Biochemist: The target is an acyl carrier protein from Bacillota, whose conserved serine normally bears the phosphopantetheine arm. We start from an 85-residue minibinder.

Target: MDYLETVIDLISKNLEVPKEKLNAQTDIVNDLDADSLDLVEMVMNIEDEFDIQIDDDVLVNLHTIGDVARELEELDTNR

Binder: GRKRTFLFRAYKENEKGEYAAAMRLTLEGNTLSAKIYFFKDGELIVSTVKFDAKDRKVDPDDREDVIKAGLEIIKEALDEFIAEQ

A model of the two together, with the target as the first chain:
């Protein structure tokens, strides 16, 4: 599974941002005019989609789309 | 059972600061559960999980009923969080 592409698709849909503007280095809060609440809601959507749980201390360290994709890949492949 | 998820947010402010909550409400079979994140001044402070399936009568096929229940849950939870601050 291409986890980076999956996260890009979800962020594009949820924040209504064209996929062409998104990449692994995109900072979700600082680059996309999102706040920490928006980030948490997006992570909650990912948790539901993949039936996983991301710890709060991990969540606060997720800054870029790449960070989210790597965490998703680790949890999804290690269940 | 079919799993259904709803997202809620709530905001409140007082002389001590700005407070917010984000909640994921999950209905699966007869189980209603919530995971709630609490924020103060834009910073995540704590999260919690609540179960209310046996004490709250929610018709899972009635979207309006689910929305009303979710709003009650998140408002009560946010008020409790603020009172503990």
């Amino acid at each position: 599974m291409d986890y980076l592409e999956t996260v890009i698709d979800l962020i594009s849909k949820n924040l209504e941002v064209p996929k062409e503007k998104l990449n692994a280095q995109t900072d979700i809060v600082n680059d996309l005019d999102a706040d920490s609440l928006d980030l948490v809601e997006m992570v909650m959507n990912i948790e539901d989609e993949f039936d996983i749980q991301i710890d709060d201390d991990v969540l606060v360290n997720l800054h870029t789309i790449g960070d989210v994709a790597r965490e998703l890949e680790e949890l999804d492949t290690n269940r | 059972g079919r799993k259904r998820t709803f997202l809620f947010r709530a905001y409140k402010e007082n002389e001590k600061g700005e407070y917010a909550a984000a909640m994921r409400l999950t209905l699966e079979g007869n189980t209603l559960s919530a995971k709630i994140y609490f924020f103060k001044d834009g910073e995540l402070i704590v999260s919690t999980v609540k179960f209310d399936a046996k004490d709250r009568k929610v018709d899972p096929d009635d979207r309006e009923d689910v929305i009303k229940a979710g709003l009650e849950i998140i408002k009560e939870a946010l008020d409790e969080f603020i009172a503990e601050q």

Structural biologist: That serine is S36, in a largely helical site where hydrophobic L37, V40 and M44 lie among acidic residues. All structures and binding outcomes here are computed, not measured.

Biochemist: Consider R9M+A22R+F39S, on binder strands 1 to 3. All three original residues touch target L37; R9 also pairs with D38 and E41, and F39 meets S36 and V40. Does predicted binding rise, fall or hold?

Structural biologist: It falls, and no reliable pose emerges. Losing salt bridges and an aromatic ring could both contribute.

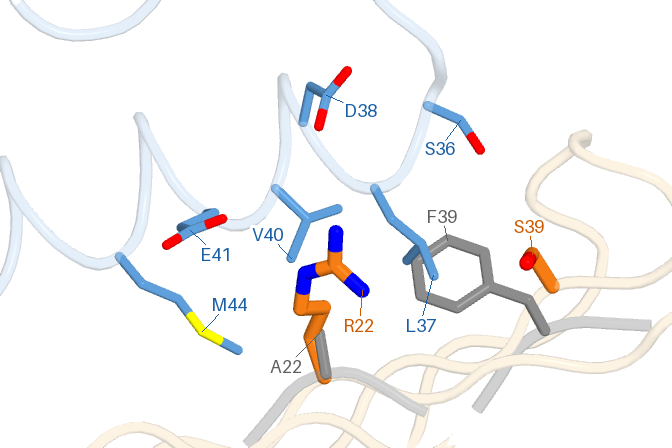
A22R and F39S near target L37 and V40, with old side chains gray, new ones orange and target residues blue. Dashes in these pictures mark polar contacts in a single prediction; the discussion ignores those that don't recur across predictions.

Biochemist: Is T5S+Y37F expected to increase affinity? T5, on strand 1, contacts target D48; Y37, on strand 3, covers V40, M44 and L59.

Structural biologist: No change is expected, so the start remains our reference. S5 only grazes D48, while F37 keeps the tyrosine's partners and adds D56. The hydroxyl seems dispensable.

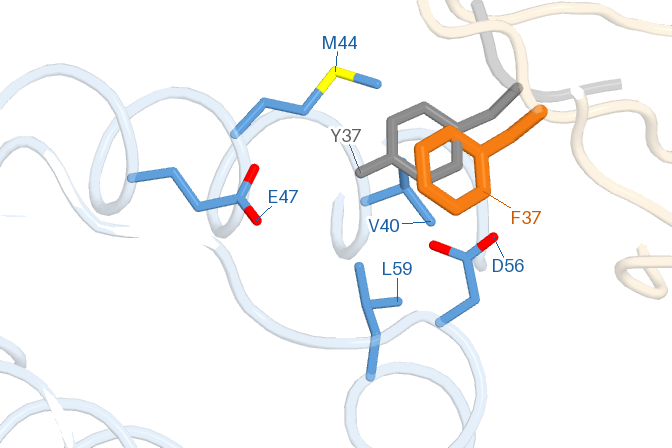
Y37F beside target V40, M44, D56 and L59.

Biochemist: Does A22L+Y37F+F81Y outperform the reference? A22 touches target L37, Y37 covers the same hydrophobic patch, and F81, on the binder's helix, has no steady contact.

Structural biologist: Yes, in the prediction, and it becomes the reference. L22 reaches target V40, E41 and M44, F37 meets V40, M44 and D56, and Y81 stays uninvolved. Leucine filling hydrophobic space is the likeliest cause, though it isn't isolated.

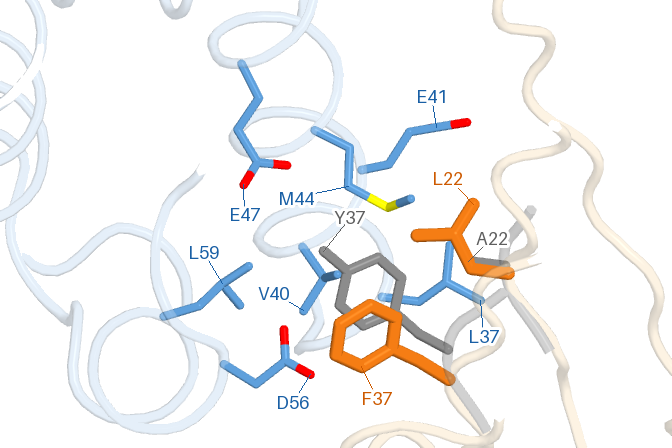
Y37F and A22L facing target V40, E41 and M44.

Biochemist: Consider L22H, replacing that leucine against target V40, E41 and M44. What happens to predicted binding?

Structural biologist: It drops sharply, with no credible pose. A polar ring probably suits this greasy spot poorly.

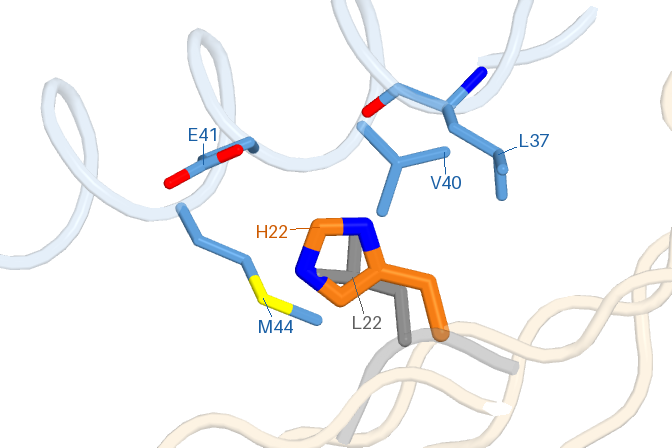
L22H near target L37, V40, E41 and M44.

Biochemist: Is K3N+R24P+F39V expected to raise affinity? Loop residue K3 brushes target D51; R24, on strand 2, touches M44 and pairs with E47 and D48; F39 covers S36, L37 and V40.

Structural biologist: No; a large decrease is expected, and the pose is uncertain. Proline removes a charge and may disrupt the strand, while valine offers less surface.

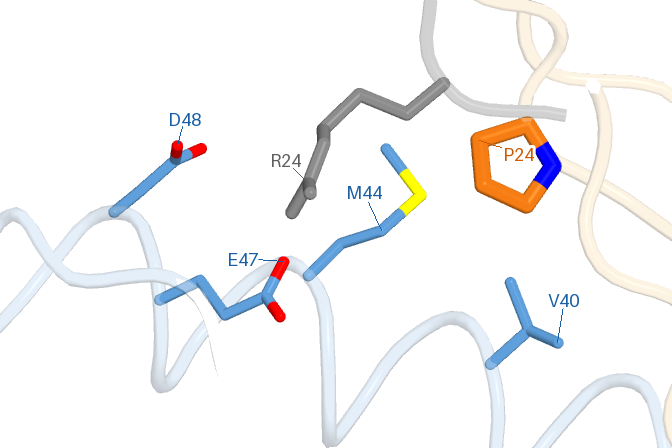
R24P beside target M44, E47 and D48.

Biochemist: Does M23H beat the reference? M23, on strand 2, only skims target M44.

Structural biologist: No, it is predicted to do far worse, without settling into a pose. Contacts don't explain this; perhaps the methionine supports the binder's own fold.

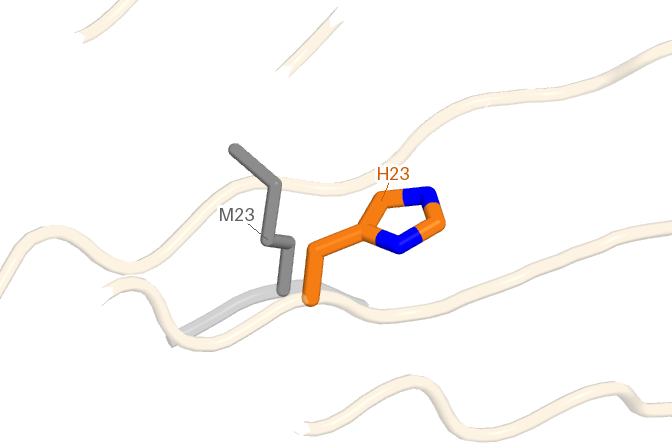
M23H, with no target residue close enough to be drawn.

Biochemist: Consider F37H, where the phenylalanine meets target V40, M44 and D56. Which way does predicted binding move?

Structural biologist: Down. H37 keeps only V40. Binder R9 also loses target L37 and D38, and R24 loses M44. Since tyrosine and phenylalanine both serve, a larger, less polar ring seems preferred.

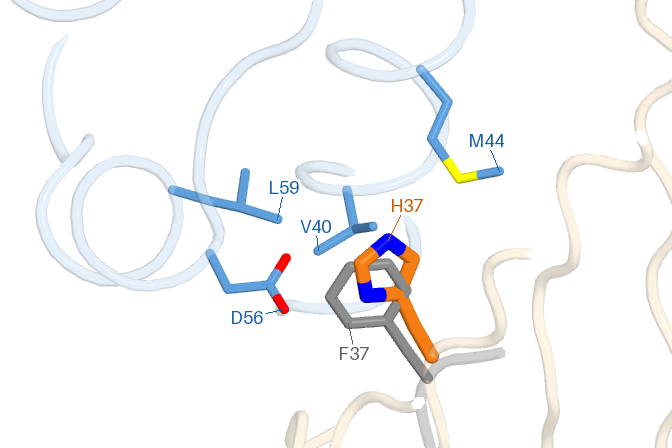
F37H near target V40, M44, D56 and L59.

Biochemist: Should we expect higher affinity from R9Q+A20F+E43Q? R9 touches target L37 and bridges to D38 and E41. A20, on strand 2, grazes L37, and E43, on strand 4, grazes S36.

Structural biologist: No; expect a steep decrease, with no dependable pose. Lost charge pairing or crowding at binder position 20 could be responsible.

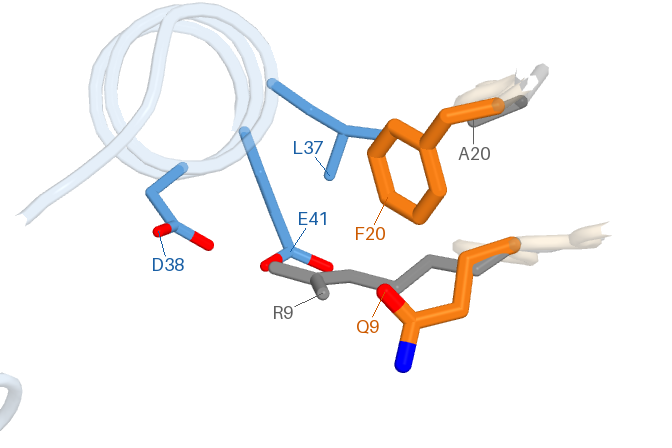
R9Q and A20F, laid onto the earlier design's pose, near target L37, D38 and E41.

Biochemist: Does L44N outperform the reference? The binder's L44, on strand 4, rests against target V60.

Structural biologist: No, it underperforms in the model. N44 only brushes S36, V40 and V60. Binder R24 gains contact with target E47, and K35 a hydrogen bond to I54's backbone, but these apparently can't offset the looser packing.

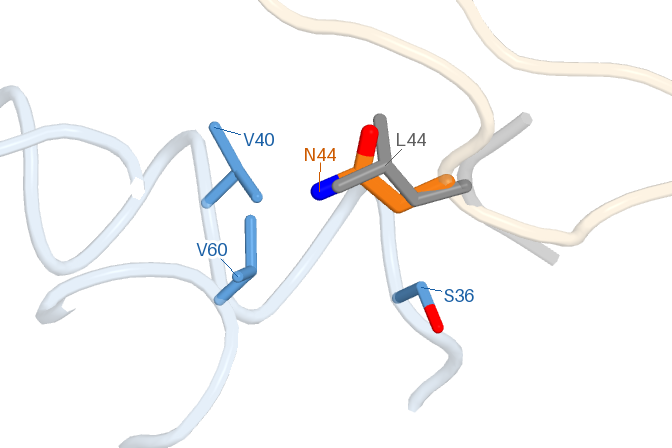
L44N near target S36, V40 and V60.

Biochemist: Consider T5S+K35R. T5 hydrogen-bonds to target D48, and K35, on strand 3, pairs with D56. Is predicted binding raised, lowered or preserved?

Structural biologist: Raised, and both mutations carry forward. R35 bridges target E47 and D56 and hydrogen-bonds to I54's backbone, plausibly because its broad guanidinium serves several partners. That seems the likelier contributor, since S5 hardly reaches D48 and binder Y11 loses its packing with target L37.

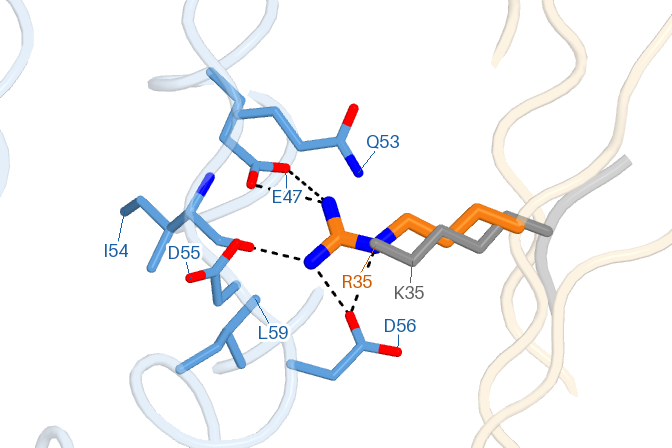
K35R among target E47, I54 and D56.

Biochemist: Is S5A+Y11D+R24I expected to increase affinity? S5 grazes target D48, and Y11, on strand 1, grazes L37. R24 lies along M44 and pairs with E47 and D48.

Structural biologist: No; a decrease is expected, and the pose shifts. A5 meets target M44, I24 meets V40 and M44, and D11 has no steady partner. Position 24's salt bridges vanish, as does R9's with target E41. Making the binder more negative probably hurts against this acidic surface.

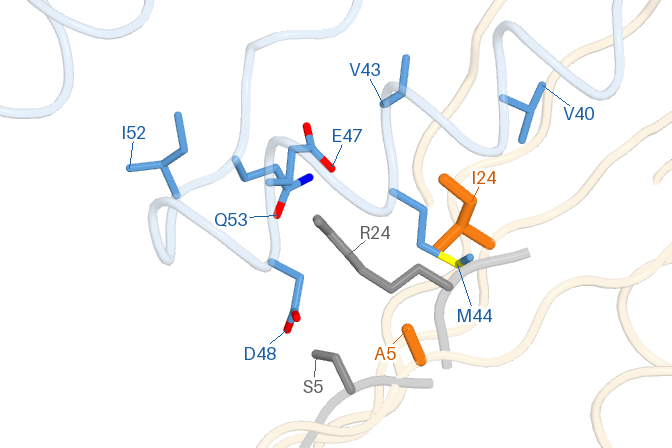
R24I and S5A near target V40, M44, E47 and D48.

Biochemist: Does L7I+R24K outdo the reference? L7, on strand 1, touches target M44, and R24 has the contacts just described.

Structural biologist: Yes, it is predicted to, and takes over as reference. I7 keeps M44, K24 keeps M44 and both salt bridges, and binder Y11 and L22 gain target L37. The fit may be subtly better, but neither mutation can be credited alone.

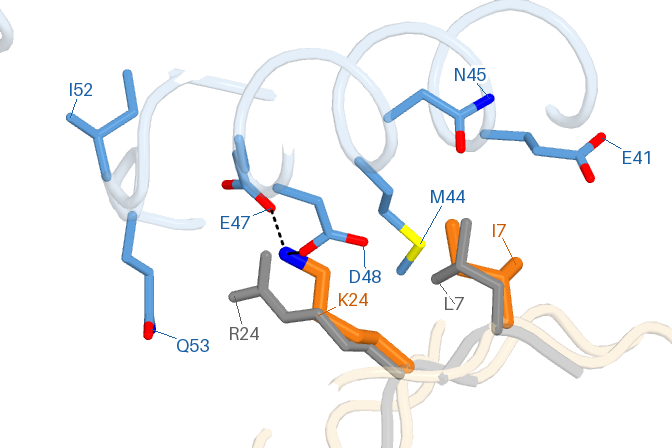
R24K and L7I around target M44, E47 and D48.

Biochemist: Consider Y11W+L22F+V49S. Y11 touches target L37; L22 spans L37, V40, E41 and M44; V49, on strand 4, skims D56. How does predicted binding respond?

Structural biologist: It falls a long way, leaving no trustworthy pose. Larger rings may overfill the interface, though the serine could also matter.

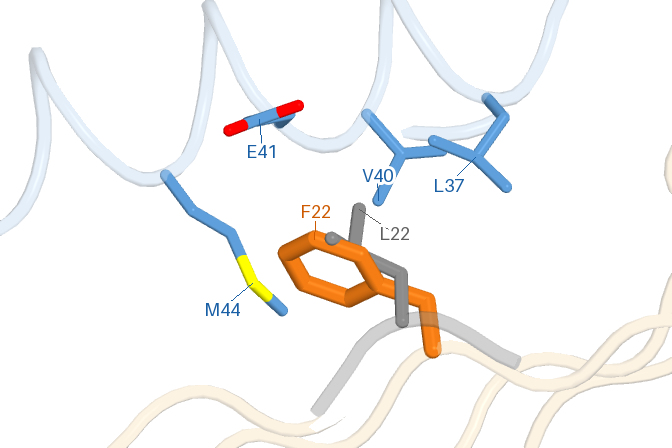
L22F facing target L37, V40, E41 and M44.

Biochemist: Is I7E expected to strengthen binding? I7 sits against target M44.

Structural biologist: No; weakening is expected. E7 still meets M44 but lies close to target E41, suggesting repulsion. Binder K3 and K24 lose their bridges to target D51 and E47, and Y11 loses L37.

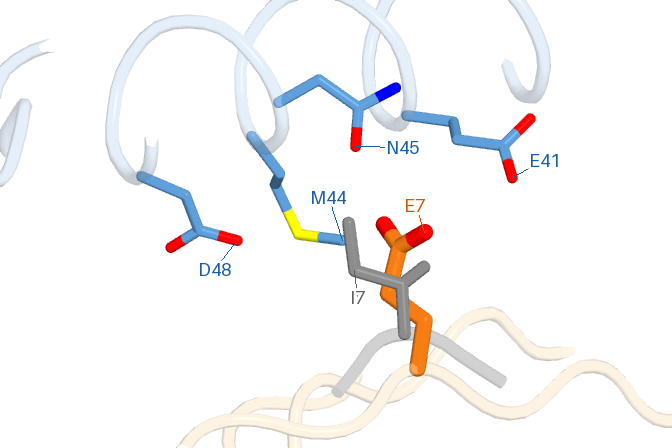
I7E beside target E41 and M44.

Biochemist: Does L44H outperform the reference? Again, the leucine contacts target V60.

Structural biologist: Yes, by prediction, so it is the new reference. H44 also contacts V60, which leaves the gain unexplained. Its ring may preserve packing that the smaller asparagine loses.

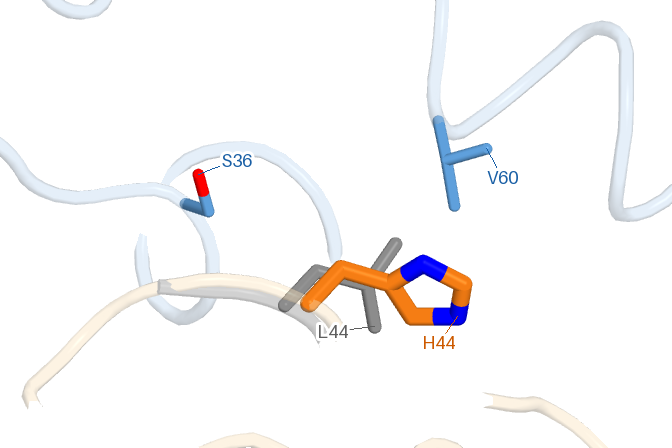
L44H near target S36 and V60.

Biochemist: Consider A20T+F39Y. A20 brushes target L37, while F39 covers S36, L37 and V40. Does predicted binding rise, fall or hold?

Structural biologist: It falls heavily. T20 meets L37, but Y39 retains only L37. Binder Y11 loses that leucine, and G42 loses its backbone hydrogen bond to target S36. Either enlarged side chain might push this end away.

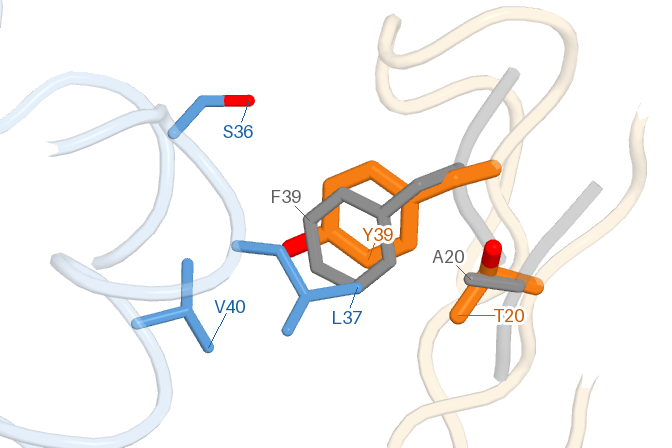
F39Y and A20T near target S36, L37 and V40.

Biochemist: Which design is best overall?

Structural biologist: The one carrying T5S+L7I+A22L+R24K+K35R+Y37F+L44H+F81Y, predicted to bind far better than the start, with a confidently modelled interface.

Final sequence: GRKRSFIFRAYKENEKGEYAALMKLTLEGNTLSARIFFFKDGEHIVSTVKFDAKDRKVDPDDREDVIKAGLEIIKEALDEYIAEQ

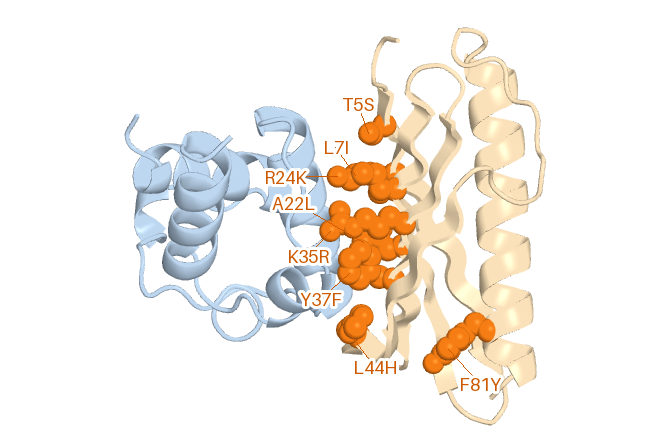
The final complex, target pale blue and binder pale orange, with side chains that differ from the start as orange spheres.

Biochemist: So what does this target want from a binder?

Structural biologist: The predictions favor a hydrophobic center with a positive rim. Target L37, V40 and M44 suit aliphatic side chains at binder 7 and 22 and aromatics at 11, 37 and 39. Around them, binder K3, R9, K24 and R35 pair with target D51, E41, E47, D48 and D56. Binder G42 hydrogen-bonds to the backbone of target S36, and histidine is favored against target V60.

They disfavor histidine at binder 22, 23 or 37, glutamate at 7 and asparagine at 44. Removing the charge at 9 or 24, enlarging 20, going beyond leucine's size at 22 and replacing F39 also look risky, though those appear only in combination.